Scientist: The target is an HTH LytTR-type domain-containing protein from Paenibacillus, possibly just one domain of it: MQLSVTRDVEGKSGFCSVSIDDIVFIEFDRILNRLYVHTIDNIYYTMGTLKYFVEGLNGCGYDFRLVDRNNAVHLLKIKRLDQKHKIAYFEEEISKKSKRCTIAYRNFDEVVTILEKLNQPVVIA

The starting binder is a nanobody, numbered sequentially along its chain: QVQLVESGGGLVQAGGSLRLSCAASGFTFDERSIAWYRQAPGKEREWVAAISRDGGYTKYADSVKGRFTISRDNAKNTVYLQMNSLKPEDTAVYYCYVDLPYEYWGQGTQVTVSA

The predicted pose of the binder on its target:
């Protein structure tokens, strides 16, 4: 299933498609009033609210979850959790370039519990 | 820890220019949009300008359009506000701002524009 997005904040590059299976998390930029659609290697842009997108994507059978004020994570894409800094990563081996999604401190344990119930293999460091 | 440190404020005559800097640390700077706000005495803090993470998109309040320019240098973890054609009504404390899981503000830098 595909999502229509742009390659730039203003949309001047035109619309392109991203596979929902490639999306690792969605970020809301409150300063610019934009949704950022994150894949492992790229960022794309659209408009709307995190709640709207989480409801719509989960209505299509995906597992996205609001994890802090500005982030919704694709649960089955999480491969590593940083317990100290409350960060989700989407690769087992991380680098300076790796995508990272912050999780509110009050939500972190719930995320761990949900991933256990889903039998998602996650490195917790 | 997250820190934003503004500098470059001062006293300037109307029509003059100042360049503000905001040095950032404690977060991944090139992954965040940054904004400038200002607060005049007895007034609420108001938004002035914003810049995208790569610097490719900028926004300005109507009151400063054409006079102020926001920019960033991601290699130096610094955001700038170039203020030209300054007016007495630009007198305020100027704050740098980032929105992570929480809102973070700098300590502010005073800009005073005399007639």
């Amino acid at each position: 299933m595909q999502l229509s997005v742009t390659r730039d904040v203003e949309g001047k590059s035109g619309f392109c498609s991203v596979s929902i299976d490639d999306i690792v998390f969605i970020e809301f930029d409150r300063i610019l009033n934009r949704l950022y659609v994150h894949t492992i290697d790229n960022i794309y842009y659209t408009m709307g609210t995190l709640k709207y997108f989480v409801e719509g994507l989960n209505g299509c059978g995906y597992d996205f979850r609001l994890v802090d004020r500005n982030n919704a994570v694709h649960l089955l894409k999480i491969k590593r959790l940083d317990q100290k800094h409350k960060i989700a990563y989407f690769e087992e081996e991380i680098s300076k370039k790796s995508k990272r999604c912050t999780i509110a401190y009050r939500n972190f344990d719930e995320v761990v519990t949900i991933l256990e119930k889903l039998n998602q293999p996650v490195v917790i460091a | 820890q997250v820190q934003l440190v503004e500098s470059g404020g001062g006293l300037v005559q109307a029509g003059g220019s100042l360049r503000l800097s905001c040095a950032a640390s404690g977060f991944t700077f090139d992954e965040r949009s940054i904004a400038w706000y200002r607060q005049a005495p007895g007034k609420e803090r108001e938004w002035v300008a914003a810049i995208s993470r790569d610097g490719g998109y900028t926004k300005y309040a109507d009151s400063v359009k054409g006079r102020f320019t926001i920019s960033r240098d991601n290699a130096k973890n610094t955001v700038y506000l170039q203020m030209n054609s300054l007016k007495p009504e630009d007198t305020a404390v100027y704050y740098c701002y980032v929105d992570l899981p929480y809102e973070y503000w700098g300590q502010g830098t005073q800009v005073t524009v005399s007639a």

Colleague: Every structure and outcome here is a computed prediction, with no lab measurement behind it.

Scientist: My first claim is that the binder's S33->F variant, in CDR1, and the starting design, our reference, bind about equally. True or false?

Colleague: False; predicted binding is far worse. Serine hydrogen-bonds to target D29 and Y36 and rests against I31 and L32. Phenylalanine leaves the binder without a reliable pose, perhaps because its ring is bulky and lacks the hydroxyl.

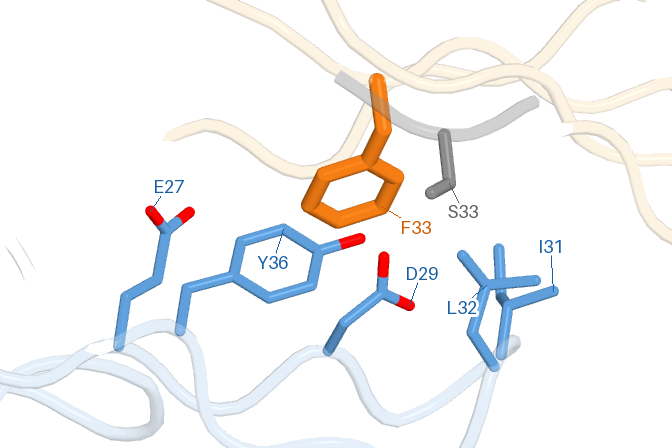
S33->F near target D29, I31, L32 and Y36, with the old side chain gray, the new one orange and target residues blue. Here and below, any dashes link polar atoms that lie close in one sampled model; the description keeps to bonds found in a majority of the models.

Scientist: Give me a call on Y97->W in CDR3: keep, cut, or indifferent?

Colleague: Cut; predicted binding worsens. Both rings lie against target I31, so the contacts don't explain the loss. The larger indole may fit less comfortably.

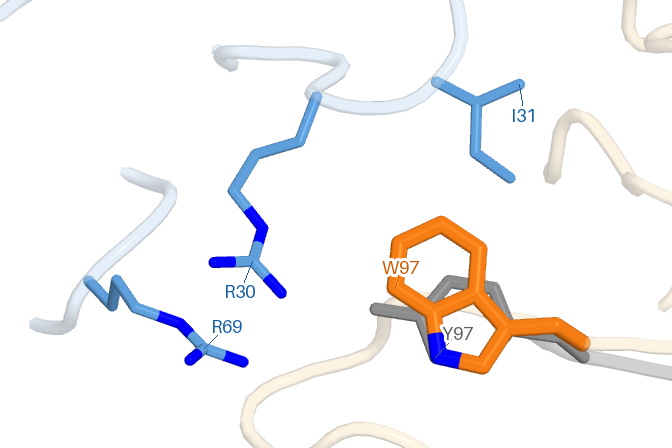
Y97->W near target R30, I31 and R69.

Scientist: How does Y57->F in CDR2 affect recognition of the target?

Colleague: Predicted recognition is essentially the same, so tyrosine stays. Either ring covers target V9, E10 and L32, suggesting that the hydroxyl adds little.

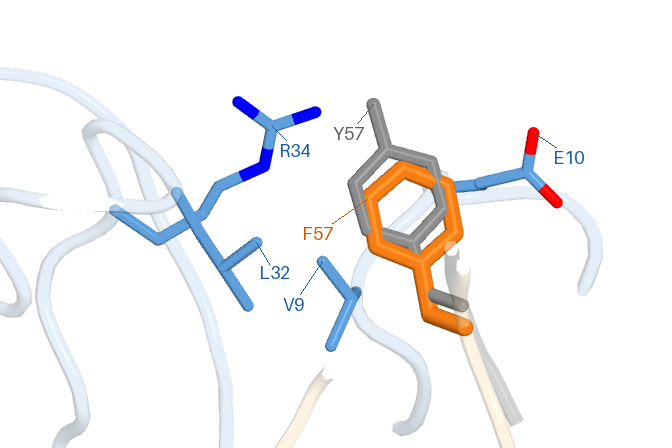
Y57->F near target V9, E10 and L32.

Scientist: Suppose I say D99->W in CDR3 binds about as well as the reference. True or false?

Colleague: False; it is predicted to bind worse. Aspartate forms salt bridges with target R30 and R69 and touches I31. Tryptophan leans on both arginines and hydrogen-bonds to N70, but that apparently cannot replace the negative charge.

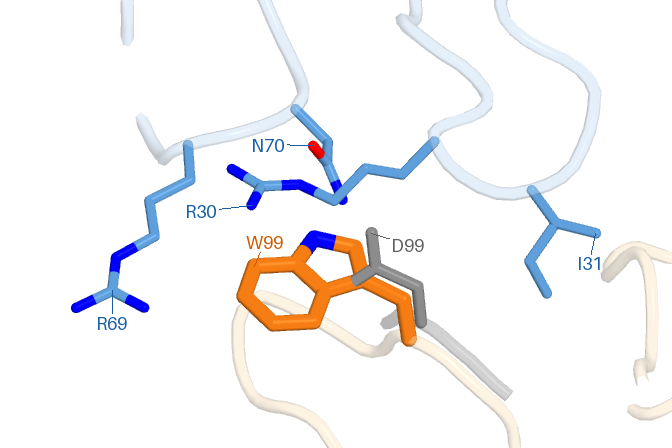
D99->W near target R30, I31, R69 and N70.

Scientist: Keep, cut, or indifferent on S33->T?

Colleague: Indifferent; predicted binding is flat, and serine stays. Threonine preserves the hydrogen bond to target D29 and the contacts with I31 and L32. The bond to Y36 disappears, so it seems dispensable.

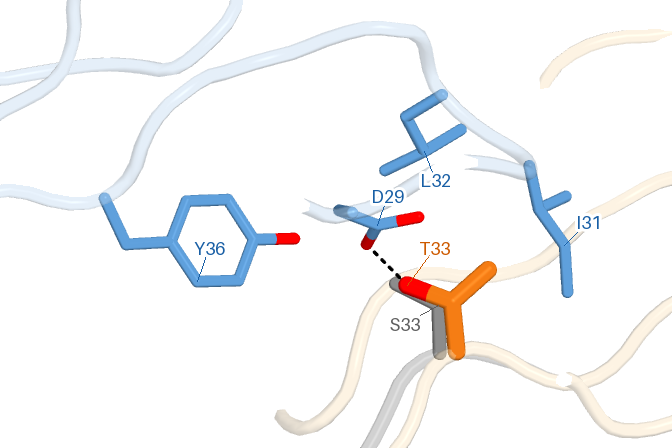
S33->T near target D29, I31, L32 and Y36.

Scientist: Help me understand the effect of R53->W in CDR2.

Colleague: Predicted recognition suffers. Arginine pairs with target E27 and lies along Y36. Tryptophan still meets Y36, reaches I43 and hydrogen-bonds to Y45, but the lost salt bridge probably matters more.

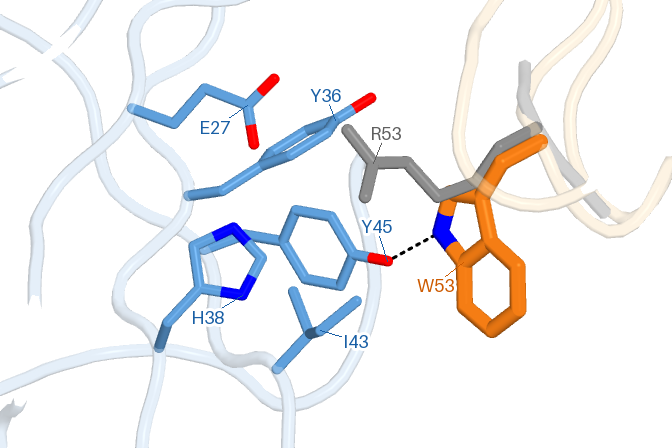
R53->W near target E27, Y36, I43 and Y45.

Scientist: I claim that S52->H in CDR2 and the reference bind about equally. Is that true?

Colleague: No; the variant is predicted to bind better and becomes the reference. Serine only grazes target L32. Histidine settles against V9 and L32 and hydrogen-bonds to Y45, so its modest, polar ring seems to fill unused space.

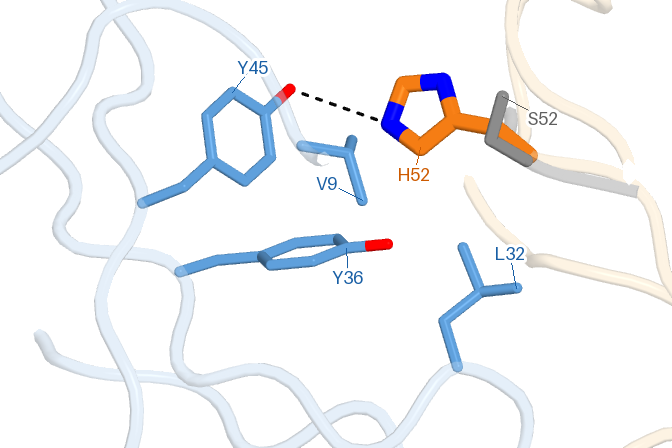
S52->H near target V9, L32 and Y45.

Scientist: What is your call on S33->A?

Colleague: Cut; predicted binding is far worse. Alanine still touches target I31 and L32 but cannot hydrogen-bond to D29. Since threonine is tolerated, a hydroxyl facing that carboxylate looks essential.

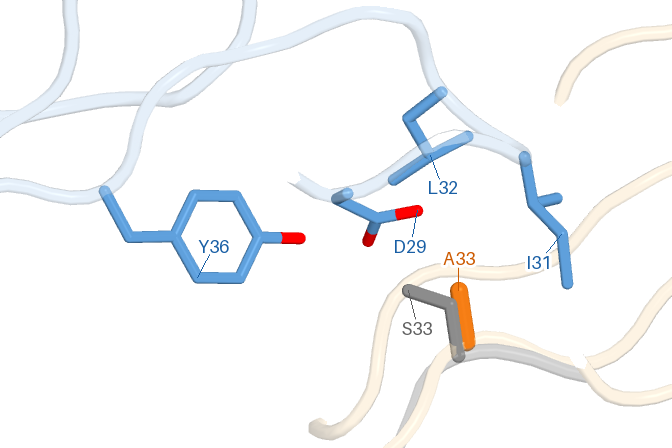
S33->A near target D29, I31 and L32.

Scientist: I wonder what P101->N in CDR3 does for recognition.

Colleague: Predicted recognition improves, making this the reference. Proline scarcely reaches target D68, R69 and T102. Asparagine nestles against D68 and R69 and hydrogen-bonds to D68, T102 and the N70 backbone. An amide both donates and accepts hydrogen bonds, which plausibly suits this polar patch.

Elsewhere, binder D99 gains a hydrogen bond to target N70, and binder H52 rests against target Y45. Binder L100 loses its backbone bond to N70, and binder E31 its salt bridge with target R100.

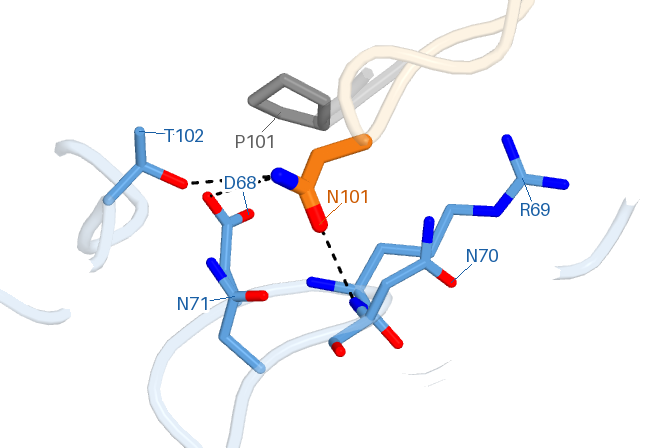
P101->N near target D68, R69, N70 and T102.

Scientist: True or false: Y97->F binds about as well as the reference?

Colleague: True, as predicted, so tyrosine stays. Phenylalanine maintains the contact with target I31, while binder E103 picks up a salt bridge with target R30. Given the tryptophan result, ring size seems more important here than the hydroxyl.

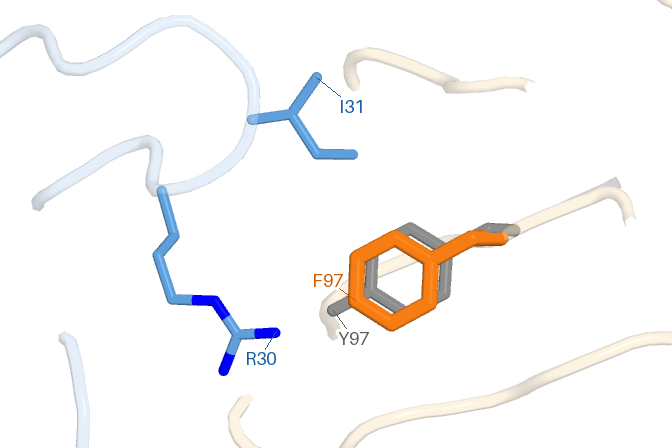
Y97->F near target R30 and I31.

Scientist: Would you keep N101->Y, cut it, or be indifferent?

Colleague: Cut it; predicted binding worsens. Tyrosine touches target D68 and A104 and hydrogen-bonds to R106, but gives up asparagine's bonds to D68, T102 and N70. Binder L100 regains its backbone bond to N70, while binder H52 stops leaning on target Y45. The compact amide appears to match this patch better.

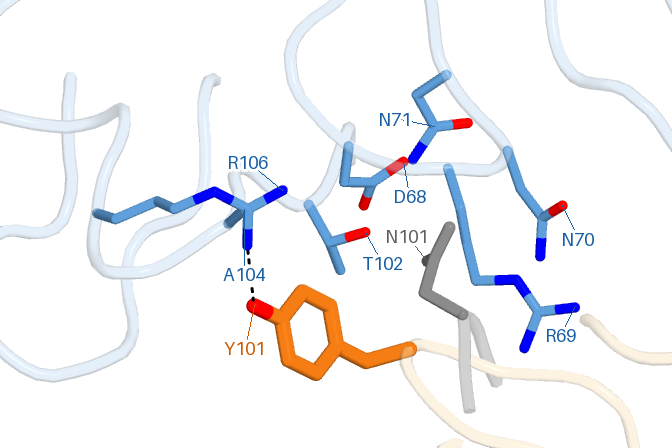
N101->Y near target D68, N70, T102, A104 and R106.

Scientist: How does the binder recognise its target with S33->Y?

Colleague: Far less well in the prediction, with no dependable pose to show serine's contacts with target D29, I31, L32 and Y36 surviving. Tyrosine has a hydroxyl, but on a long ring, so the site probably demands small size too.

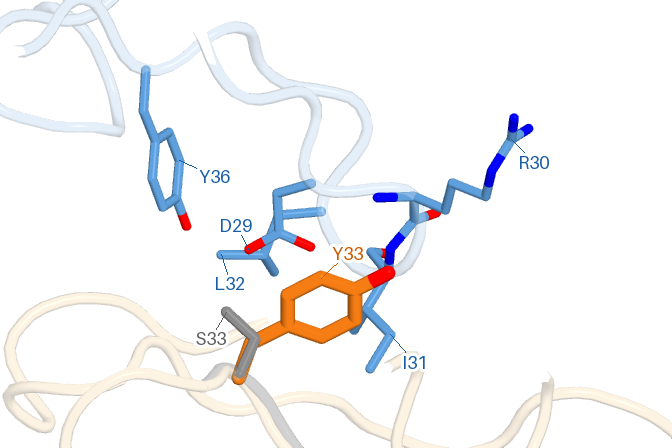
S33->Y, laid onto the reference's pose, near target D29, I31, L32 and Y36.

Scientist: My claim for H52->W is that it binds about like the reference. True or false?

Colleague: False; predicted binding is far worse. Tryptophan still touches target V9 and L32 but trades Y45 for Y36. Neighbouring binder R53 loses both Y36 and its salt bridge with target E27, suggesting that the bigger ring crowds it out.

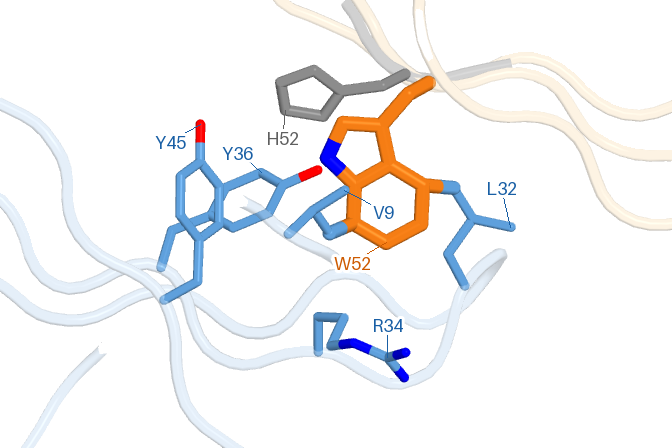
H52->W near target V9, L32, Y36 and Y45.

Scientist: Give me a call on E103->D in CDR3.

Colleague: Keep; predicted binding improves, and this becomes the reference. Glutamate pairs only with target R69, whereas aspartate bridges R30 and R69. Binder Y97 also gains a hydrogen bond to R30, though binder H52 loses its bond to target Y45. The shorter side chain may position the charge better between the arginines.

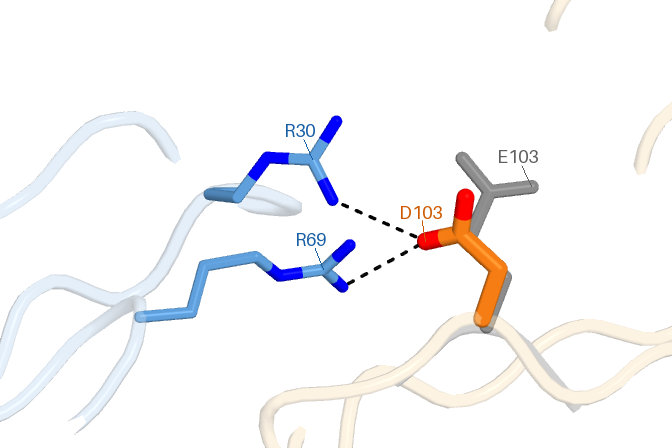
E103->D near target R30 and R69.

Scientist: Can you explain what I34->Y in CDR1 does to recognition?

Colleague: Predicted recognition suffers. Both residues merely brush target I31, so the contacts offer no explanation. This position usually points into a nanobody's core, where tyrosine might disturb the loop's support.

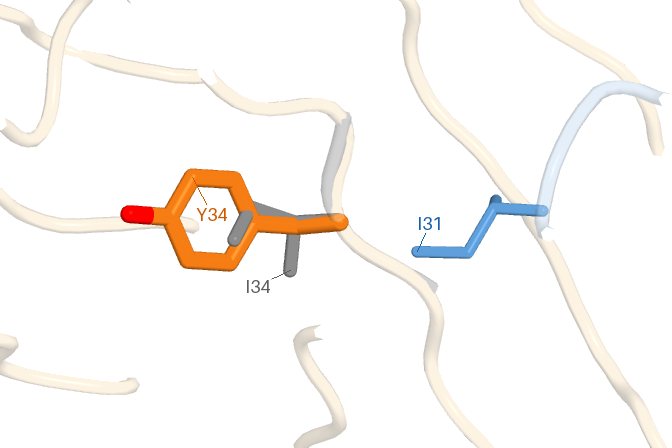
I34->Y near target I31.

Scientist: I claim T28->P in CDR1 and the reference bind about equally. True or false?

Colleague: True, in the prediction, so threonine stays. Each residue sits at the fringe, hardly meeting target R100. Binder H52 recovers its hydrogen bond to target Y45 without evident benefit, suggesting that this bond counts for little.

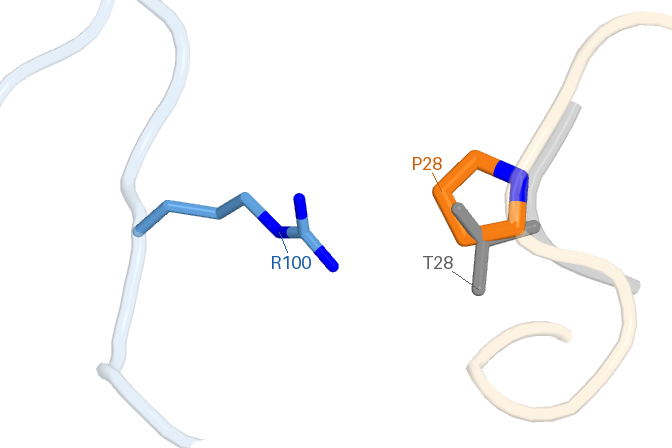
T28->P near target R100.

Scientist: Keep, cut, or indifferent on D103->Q?

Colleague: Cut; predicted binding worsens. Neutral glutamine forfeits the salt bridges with target R30 and R69 and only skims R69. Binder Y97 loses its hydrogen bond to R30, although binder D99 now rests against that arginine. Negative charge appears to matter here.

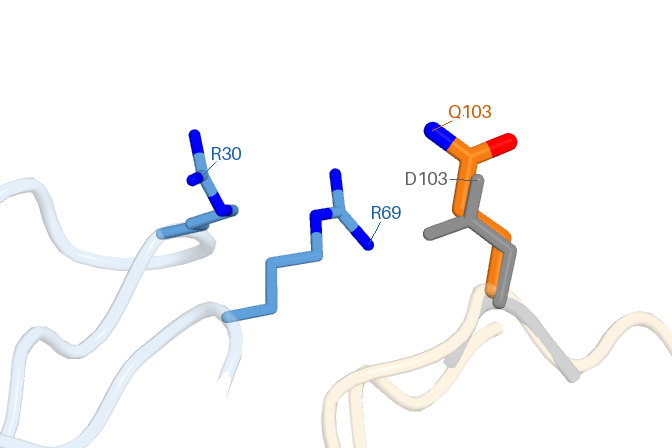
D103->Q near target R30 and R69.

Scientist: Which design comes out best overall?

Colleague: The one carrying S52->H, P101->N and E103->D, which has a confidently modelled interface and is predicted to bind far better than the start: QVQLVESGGGLVQAGGSLRLSCAASGFTFDERSIAWYRQAPGKEREWVAAIHRDGGYTKYADSVKGRFTISRDNAKNTVYLQMNSLKPEDTAVYYCYVDLNYDYWGQGTQVTVSA

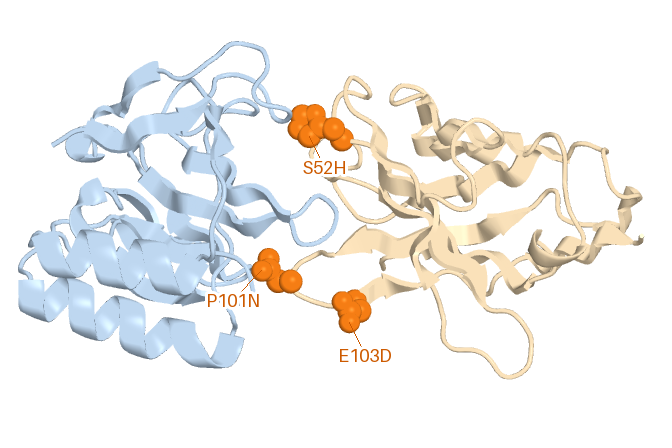
The final complex, with the target pale blue, the binder pale orange and the side chains changed by S52->H, P101->N and E103->D as orange spheres.

Scientist: So what does this target want from a binder?

Colleague: The predictions favor a small hydroxyl side chain, serine or threonine, at binder position 33, facing target D29 beside I31 and L32. They also favor complementary charges: binder D99 and D103 against target R30 and R69, and binder R53 against target E27, which binder R32 also pairs with. Asparagine at binder 101 suits the polar patch of target D68, N70 and T102.

Around the target's hydrophobic V9, I31 and L32, the predictions favor moderately sized rings: histidine at binder 52, and tyrosine or phenylalanine at 57 and 97, though phenylalanine at 97 is untested alongside D103.

They argue against removing the hydroxyl at binder 33, neutralising 53, 99 or 103, and adding bulky aromatics at 33, 34 or 101. Tryptophan fares worse at every position tried, even where it makes new contacts.